User: The target is a bacterial DUF4242 domain-containing protein.

Target sequence: MPKYLIEREIPGAGKLTAEELRGISQQSCSVLNRLGPGIQWIQSYVTGDKVYCVYIAPNEALIRQHAEEGGFPANRISEVTAVIDPATAG

Starting nanobody, numbered sequentially along the chain: EVQLVESGGGLVQPGGSLRLSCAASGFNFFVSYLSWVRQAPGKGLEWVATIMPLGVGTDYVDSVKGRFTISRDNAKKSLYLQMNSLRAEDTAVYYCAKVKYIGGRLYIEYRGQGTLVTVSS

This is the structural model for those sequences.
Amino acid sequence: MPKYLIEREIPGAGKLTAEELRGISQQSCSVLNRLGPGIQWIQSYVTGDKVYCVYIAPNEALIRQHAEEGGFPANRISEVTAVIDPATAG
Amino acid sequence: EVQLVESGGGLVQPGGSLRLSCAASGFNFFVSYLSWVRQAPGKGLEWVATIMPLGVGTDYVDSVKGRFTISRDNAKKSLYLQMNSLRAEDTAVYYCAKVKYIGGRLYIEYRGQGTLVTVSS
């Protein structure tokens, strides 16, 4: 199952409160429950004006459907071909 | 309980302006798609404008582009419609609506009771 990185331009994302982030997360989960187990949200990184999300899904179309139904931008969707970390250096 | 309460309607002359407000409660306002829809006398519902959650965009029916502006204030849980250059054909009851976007279409989940706008000389 492919892994995707989604870039979401959300002005002021880094100033979202814990309550706002909880609400965003609940909205995402509600859409995921409707779409079924084929799409999995792994985690998201919230920065100043952009959120980076990691998903596992069968195709990009399902990523875009989740975004549209949840009201999230999906400005760029990239298939992850490799994950590296210090252990990769041997 | 979901509540949507519109206000700000009234009688205005052509070319005039009005600002509609909608006070929302009972749902997570910040992550919701919100719309204004209207119903002219003897007509069906017409979609007017939608504002996306998270400040990411707006969309309008062509007949109001450049004249109407939809906005939201998440802290006050309020939706607004600024209506400028009003025309007689804008006469309608205006409804604030919480909507869902499913399969490429918007669906009204809840709407308020409406506020009447009359544009007449």

Expert: Every structure and effect on binding here is a computed prediction, presumably a reasonable guess but not a measurement.

User: Is Y33→F/M52→R/L54→F in the binder good or bad for binding?

Expert: Good, by prediction, so this variant becomes the working design. In CDR1, losing the tyrosine hydroxyl removes a hydrogen bond to the target's E68 backbone, but F33 lies along target E69, G70 and G71, where glycines leave room for a flat ring. In CDR2, F54 keeps leucine's contacts with target I24 and F72 and trades I10 for G71. R52 just reaches target E68, whereas methionine has no lasting contact. No one mutation can take the credit.

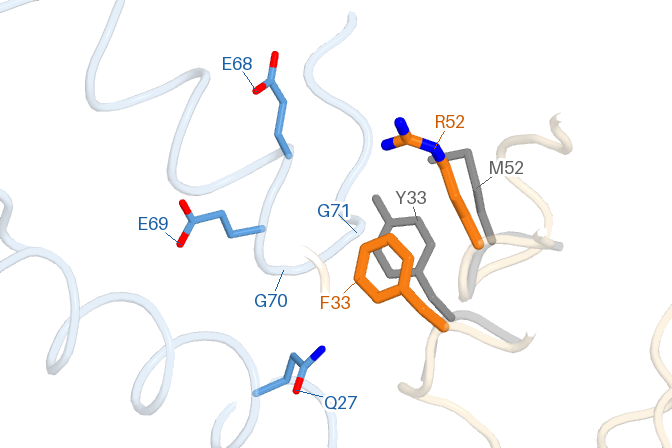
Y33→F/M52→R beside target Q27 and E68 to G71, with old side chains gray, new ones orange and target residues blue. Here and below, any dashes link polar atoms that lie close in one sampled model; a bond that most other predictions lack is treated as absent in the text.

User: Should I prioritize F30→N when choosing which binders to make?

Expert: No, predicted binding falls. The binder's F30, in CDR1, rests against target L16, E20 and I24, while asparagine offers only a hydrogen bond to E20. That probably cannot repay uncovering a largely hydrophobic patch.

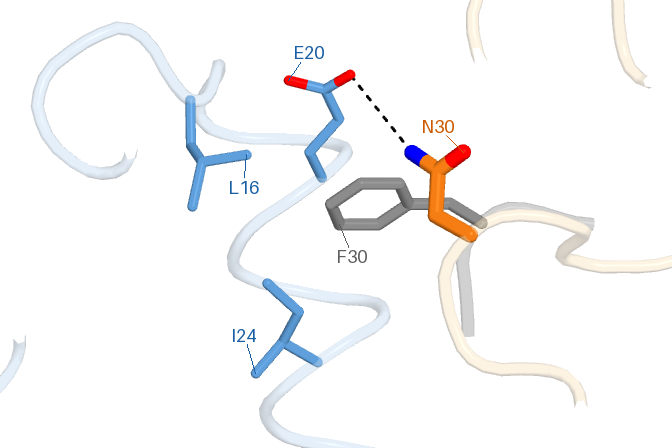
F30→N with target L16, E20 and I24.

User: Would P53→R/Y101→F/G103→T bind any differently from the working design?

Expert: Yes, far more weakly in the prediction. Binder P53 sits against target G71; arginine also reaches Q27 and F72 and hydrogen-bonds to the G70 backbone. In CDR3, F101 adds target E69 to its E68 contact, but T103 loses glycine's backbone hydrogen bond to E69. Binder V31 also loses its hold on target Q27. The long arginine may displace CDR1, though the three effects cannot be separated.

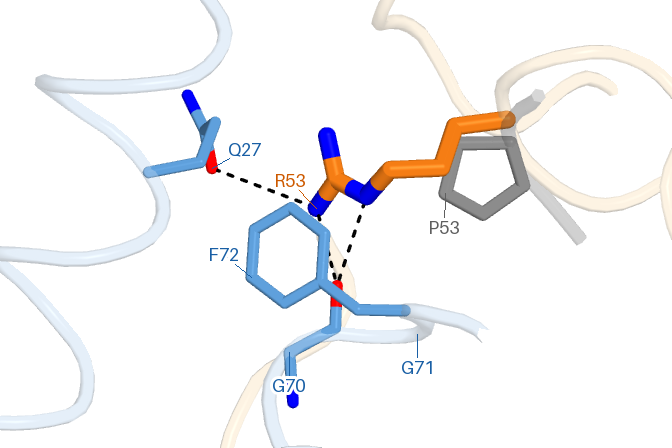
P53→R with target Q27, G70, G71 and F72.

User: What happens to binding if we go with G55→S/Y101→L?

Expert: It is predicted to stay roughly unchanged, so neither mutation is kept. Binder position 55 makes no consistent contact either way, and leucine leans on target E68 as tyrosine does. Binder R52 gains a salt bridge to E68 while V31 leaves target G23, with no evident net benefit.

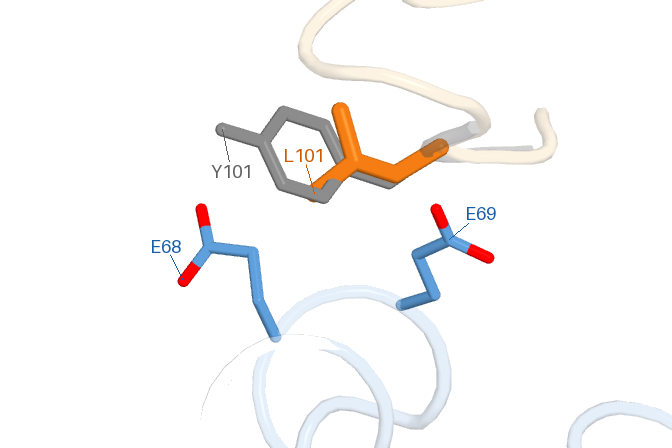
Y101→L with target E68 and E69.

User: Does V31→P weaken or strengthen binding?

Expert: Neither; modelled binding is steady, and valine stays. Proline gives up target G23 but preserves the contacts with I24 and Q27, including the backbone hydrogen bond to Q27. Another compact, nonpolar residue can apparently do this CDR1 job.

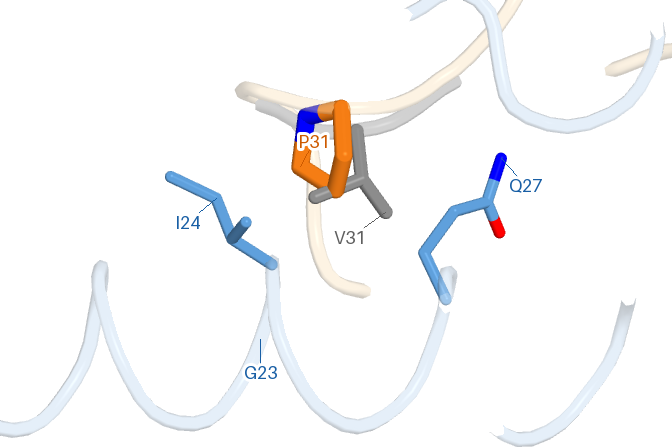
V31→P with target G23, I24 and Q27.

User: Good or bad for binding: P53→H?

Expert: Very bad, according to the prediction. Proline fits against target G71, which histidine only grazes. Binder F33 also loses target E69, and binder F54 loses G71, suggesting that the larger ring unsettles its neighbors.

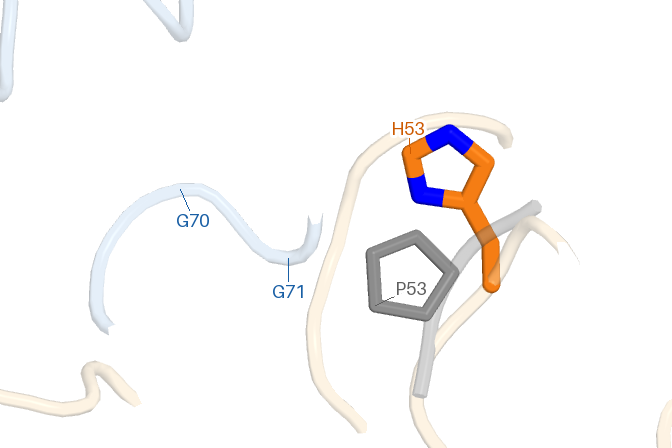
P53→H with target G70 and G71.

User: Is N28→T a mutation to prioritize?

Expert: Yes, predicted binding rises, and T28 joins the working design. Both asparagine and threonine merely brush target G23. Elsewhere, binder F54 gains target P73, while binder F30 and V31 lose target L16 and G23, respectively. These contacts don't explain the gain.

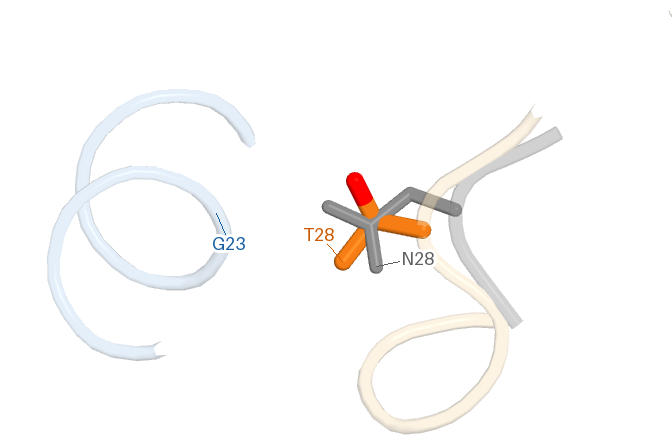
N28→T with target G23.

User: Would F33→N/I102→L change how the nanobody binds?

Expert: Yes, it is expected to bind far more weakly. In the working design, F33 covers target E69 to G71 and I102 rests on target R34. The variant cannot be placed on the target with confidence, so its contacts are unknown. Losing the ring is a plausible cause, but the leucine may contribute.

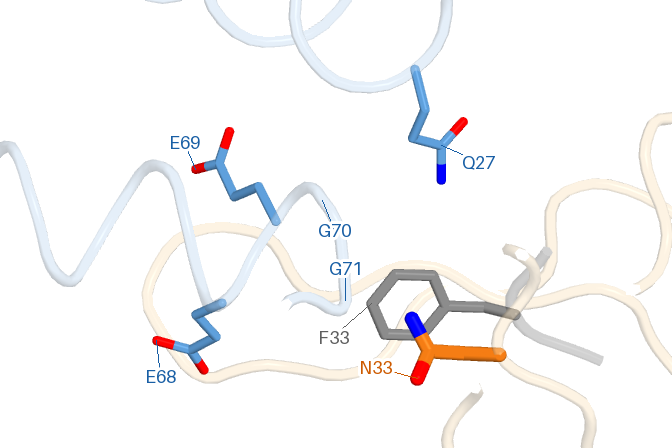
F33→N with target Q27 and E68 to G71.

User: What happens with V31→T/F33→A?

Expert: Predicted binding gets much weaker. Binder T31 retains target I24 and the backbone hydrogen bond to Q27, but loses valine's packing against Q27. A33 has no stable contact where phenylalanine spans target E69 to G71, presumably because a methyl group is too short.

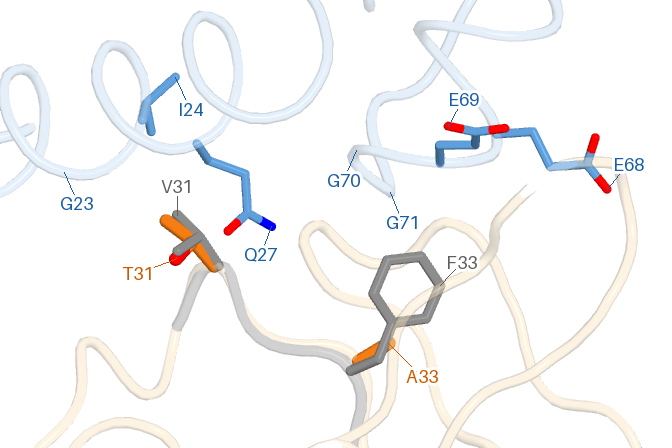
V31→T/F33→A with target G23, I24, Q27 and E68 to G71.

User: Does V31→T alone weaken or strengthen binding?

Expert: It weakens predicted binding. Threonine matches valine's shape and keeps the same contacts with target I24 and Q27, so the cost may lie in putting a hydroxyl against nonpolar surface. The drop is smaller than with V31→T/F33→A, which implies that removing the binder's F33 ring does further harm.

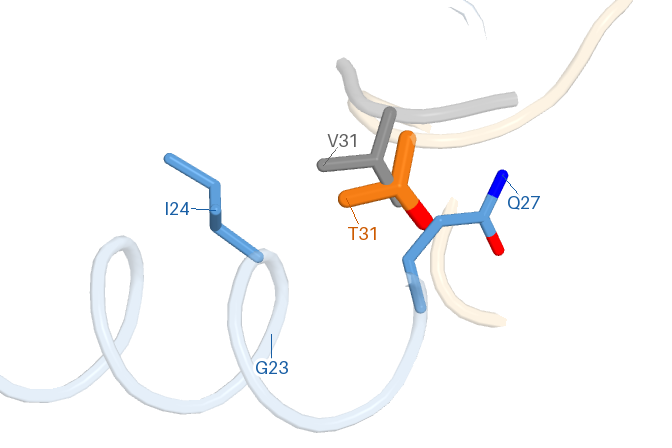
V31→T with target G23, I24 and Q27.

User: Is P53→Q good or bad for binding?

Expert: Very bad, as modelled. Glutamine keeps proline's contact with target G71, adds F72, and hydrogen-bonds to the G70 and G71 backbone, so the contacts alone don't account for the loss. With arginine and histidine variants also faring badly, proline's small, rigid ring may be what holds CDR2 in a fitting shape.

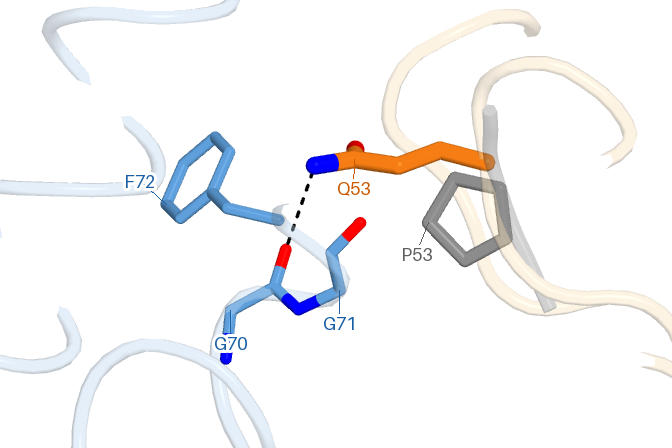
P53→Q with target G70, G71 and F72.

User: Should I prioritize V56→Y/Y101→R?

Expert: No, binding is predicted to fall. Binder Y56 touches target P73 as valine does, but binder F54 loses its own contact there, perhaps crowded out. R101 replaces tyrosine's packing against target E68 and E69 with a salt bridge to E68. Pairing those charges is not enough to carry this variant.

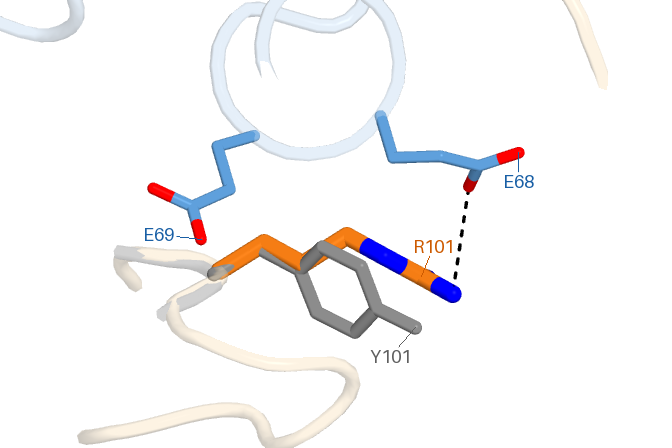
Y101→R with target E68 and E69.

User: Would V56→S/Y101→R bind any differently from the working design?

Expert: No, essentially the same by prediction, and it is not adopted. Binder S56 swaps valine's contact with target P73 for a hydrogen bond to the G71 backbone, while R101 both rests on target E68 and forms a salt bridge with it. Only position 56 differs from the previous variant, so alongside R101, serine suits it better than tyrosine, possibly through its smaller size.

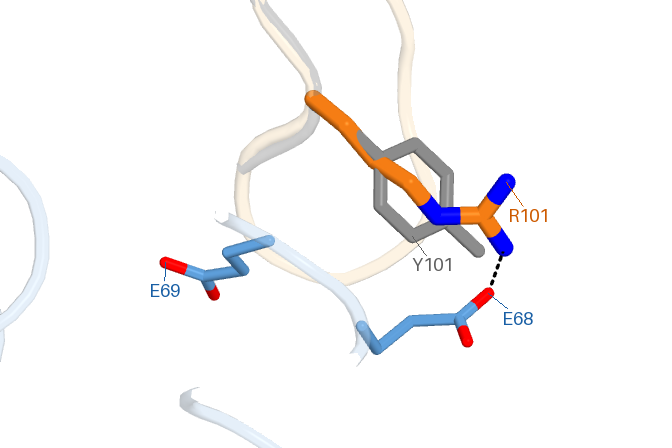
Y101→R beside target E68 and E69.

User: What happens to binding with F30→S?

Expert: It gets weaker in the prediction. Serine hydrogen-bonds to target E20 but gives up the ring's packing against E20 and I24. As with asparagine, a small polar group seems a poor substitute for a broad hydrophobic face.

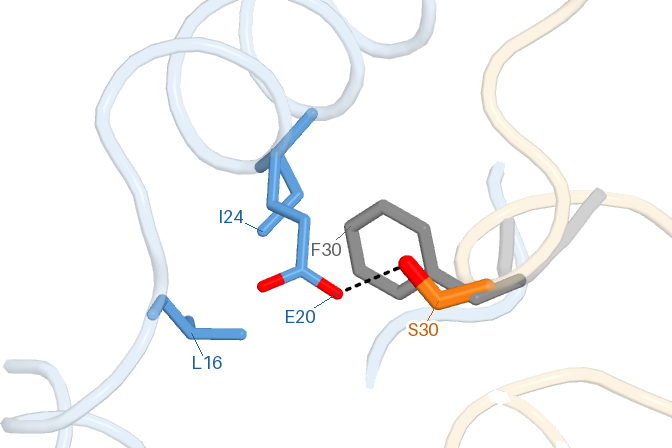
F30→S with target L16, E20 and I24.

User: Does Y101→L/L106→Y weaken or strengthen binding?

Expert: It strengthens predicted binding, and both mutations enter the working design. Binder L101 keeps target E68 but lets go of E69, position 106 has no regular contact before or after, and binder F30 regains target L16. Since Y101→L made little difference alongside G55→S, Y106 may help indirectly by shaping CDR3, but no variant tests it alone.

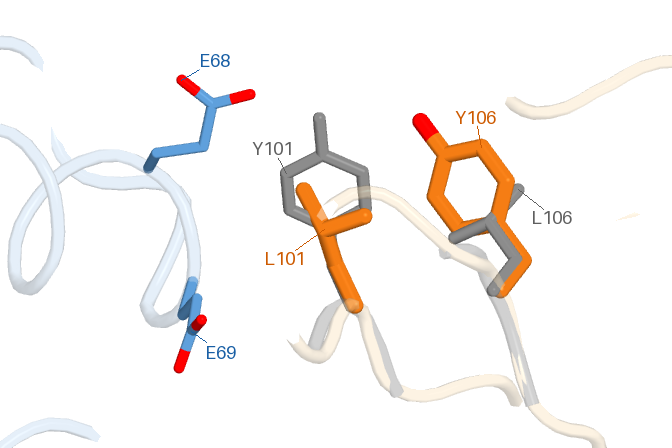
Y101→L/L106→Y with target E68 and E69.

User: Good or bad for binding: V56→G?

Expert: Good, as computed, so G56 is carried forward. Valine touches target P73, whereas glycine makes no persistent contact, so the contacts offer no explanation. Glycine might let CDR2 turn more comfortably or leave room for the binder's F54.

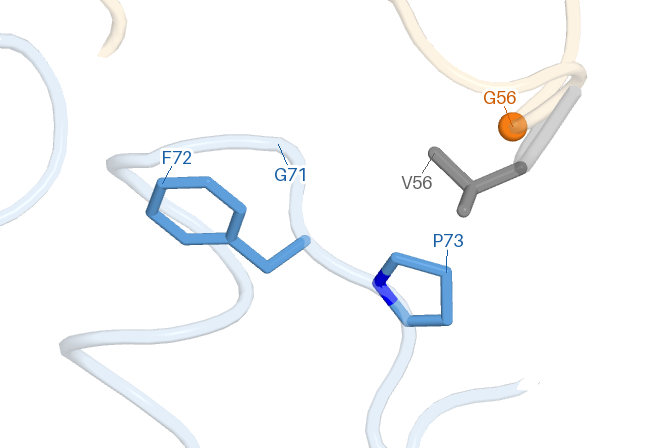
V56→G with target G71, F72 and P73.

User: Does F30→R/F33→H deserve priority?

Expert: No, expected binding falls. Binder R30 keeps target L16 and forms a salt bridge with E20, but loses I24. H33 only skims the target's E69 to G71 stretch that phenylalanine covers, and binder R52 loses its salt bridge to target E68. Both mutations put polar groups in place of hydrophobic rings, and either could be responsible.

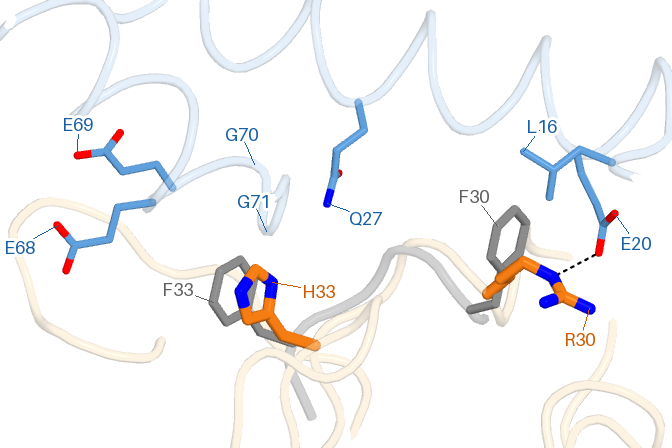
F30→R/F33→H with target L16, E20, Q27 and E68 to G71.

User: Would V31→L/R52→Y leave binding any different?

Expert: Yes, it is predicted to be far weaker. Binder L31 keeps target I24 and the backbone hydrogen bond to Q27, but its packing shifts from Q27 to G23. Y52 loses arginine's salt bridge to target E68 and finds no replacement, and binder L101 comes away from E68 and E69. The lost charge, the extra bulk at 31, or both may be to blame.

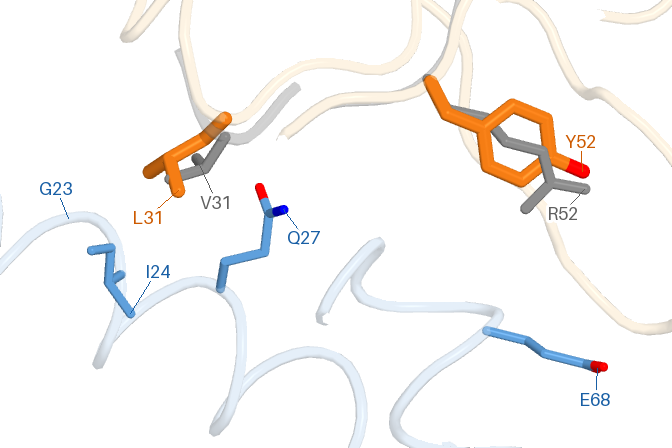
V31→L/R52→Y with target G23, I24, Q27 and E68.

User: What happens if we go with F54→I?

Expert: Modelled binding gets weaker, so phenylalanine stays. Binder F54 spans a hydrophobic cluster of target I10, I24, F72 and P73, while isoleucine reaches only I10 and P73. The smaller, branched side chain probably cannot fill the site as the ring does.

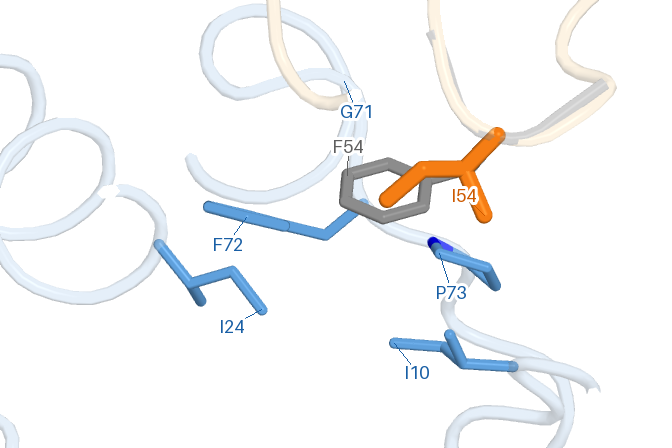
F54→I with target I10, I24, G71, F72 and P73.

User: Which design is best overall, and what does this target want from a binder?

Expert: The best is the working design carrying N28→T/Y33→F/M52→R/L54→F/V56→G/Y101→L/L106→Y. It is predicted to bind far better than the start, with a confidently modelled interface.

Its sequence: EVQLVESGGGLVQPGGSLRLSCAASGFTFFVSFLSWVRQAPGKGLEWVATIRPFGGGTDYVDSVKGRFTISRDNAKKSLYLQMNSLRAEDTAVYYCAKVKLIGGRYYIEYRGQGTLVTVSS

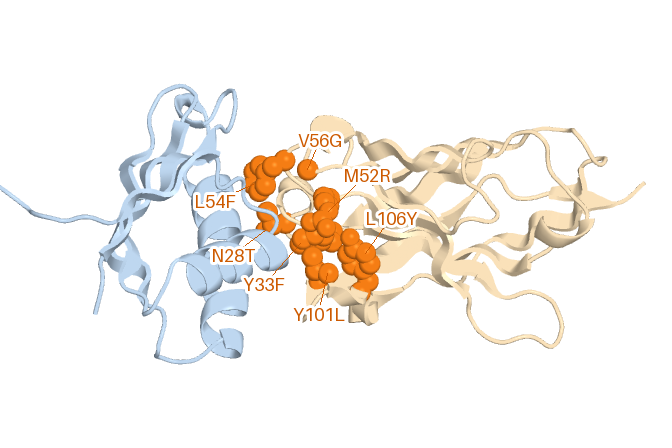
The whole final complex, with the target pale blue, the binder pale orange and side chains that differ from the start as orange spheres.

The predictions favor three phenylalanines on the binder: F30 against target L16, E20 and I24; F33 along target E69 to G71; and F54 among target I10, I24, F72 and P73. Between them, they favor proline at binder position 53, against target G71, and a compact nonpolar residue at 31, valine or proline, which touches target I24 and hydrogen-bonds through its backbone to Q27.

Around this core, binder R52 pairs with target E68, L101 lies against target E68 and E69, I102 meets target R34, and the G103 backbone hydrogen-bonds to target E69, though their separate contributions are untested. So is the effect of binder K100 sitting near the like-charged target R34. Threonine at binder position 28 and glycine at 56 are each favored despite little or no direct contact.

The predictions argue against replacing the binder's P53, shrinking its three rings or making them polar, and putting threonine at 31 or tyrosine at 56. A new hydrogen bond or salt bridge is not expected to make up for lost hydrophobic fit in the core.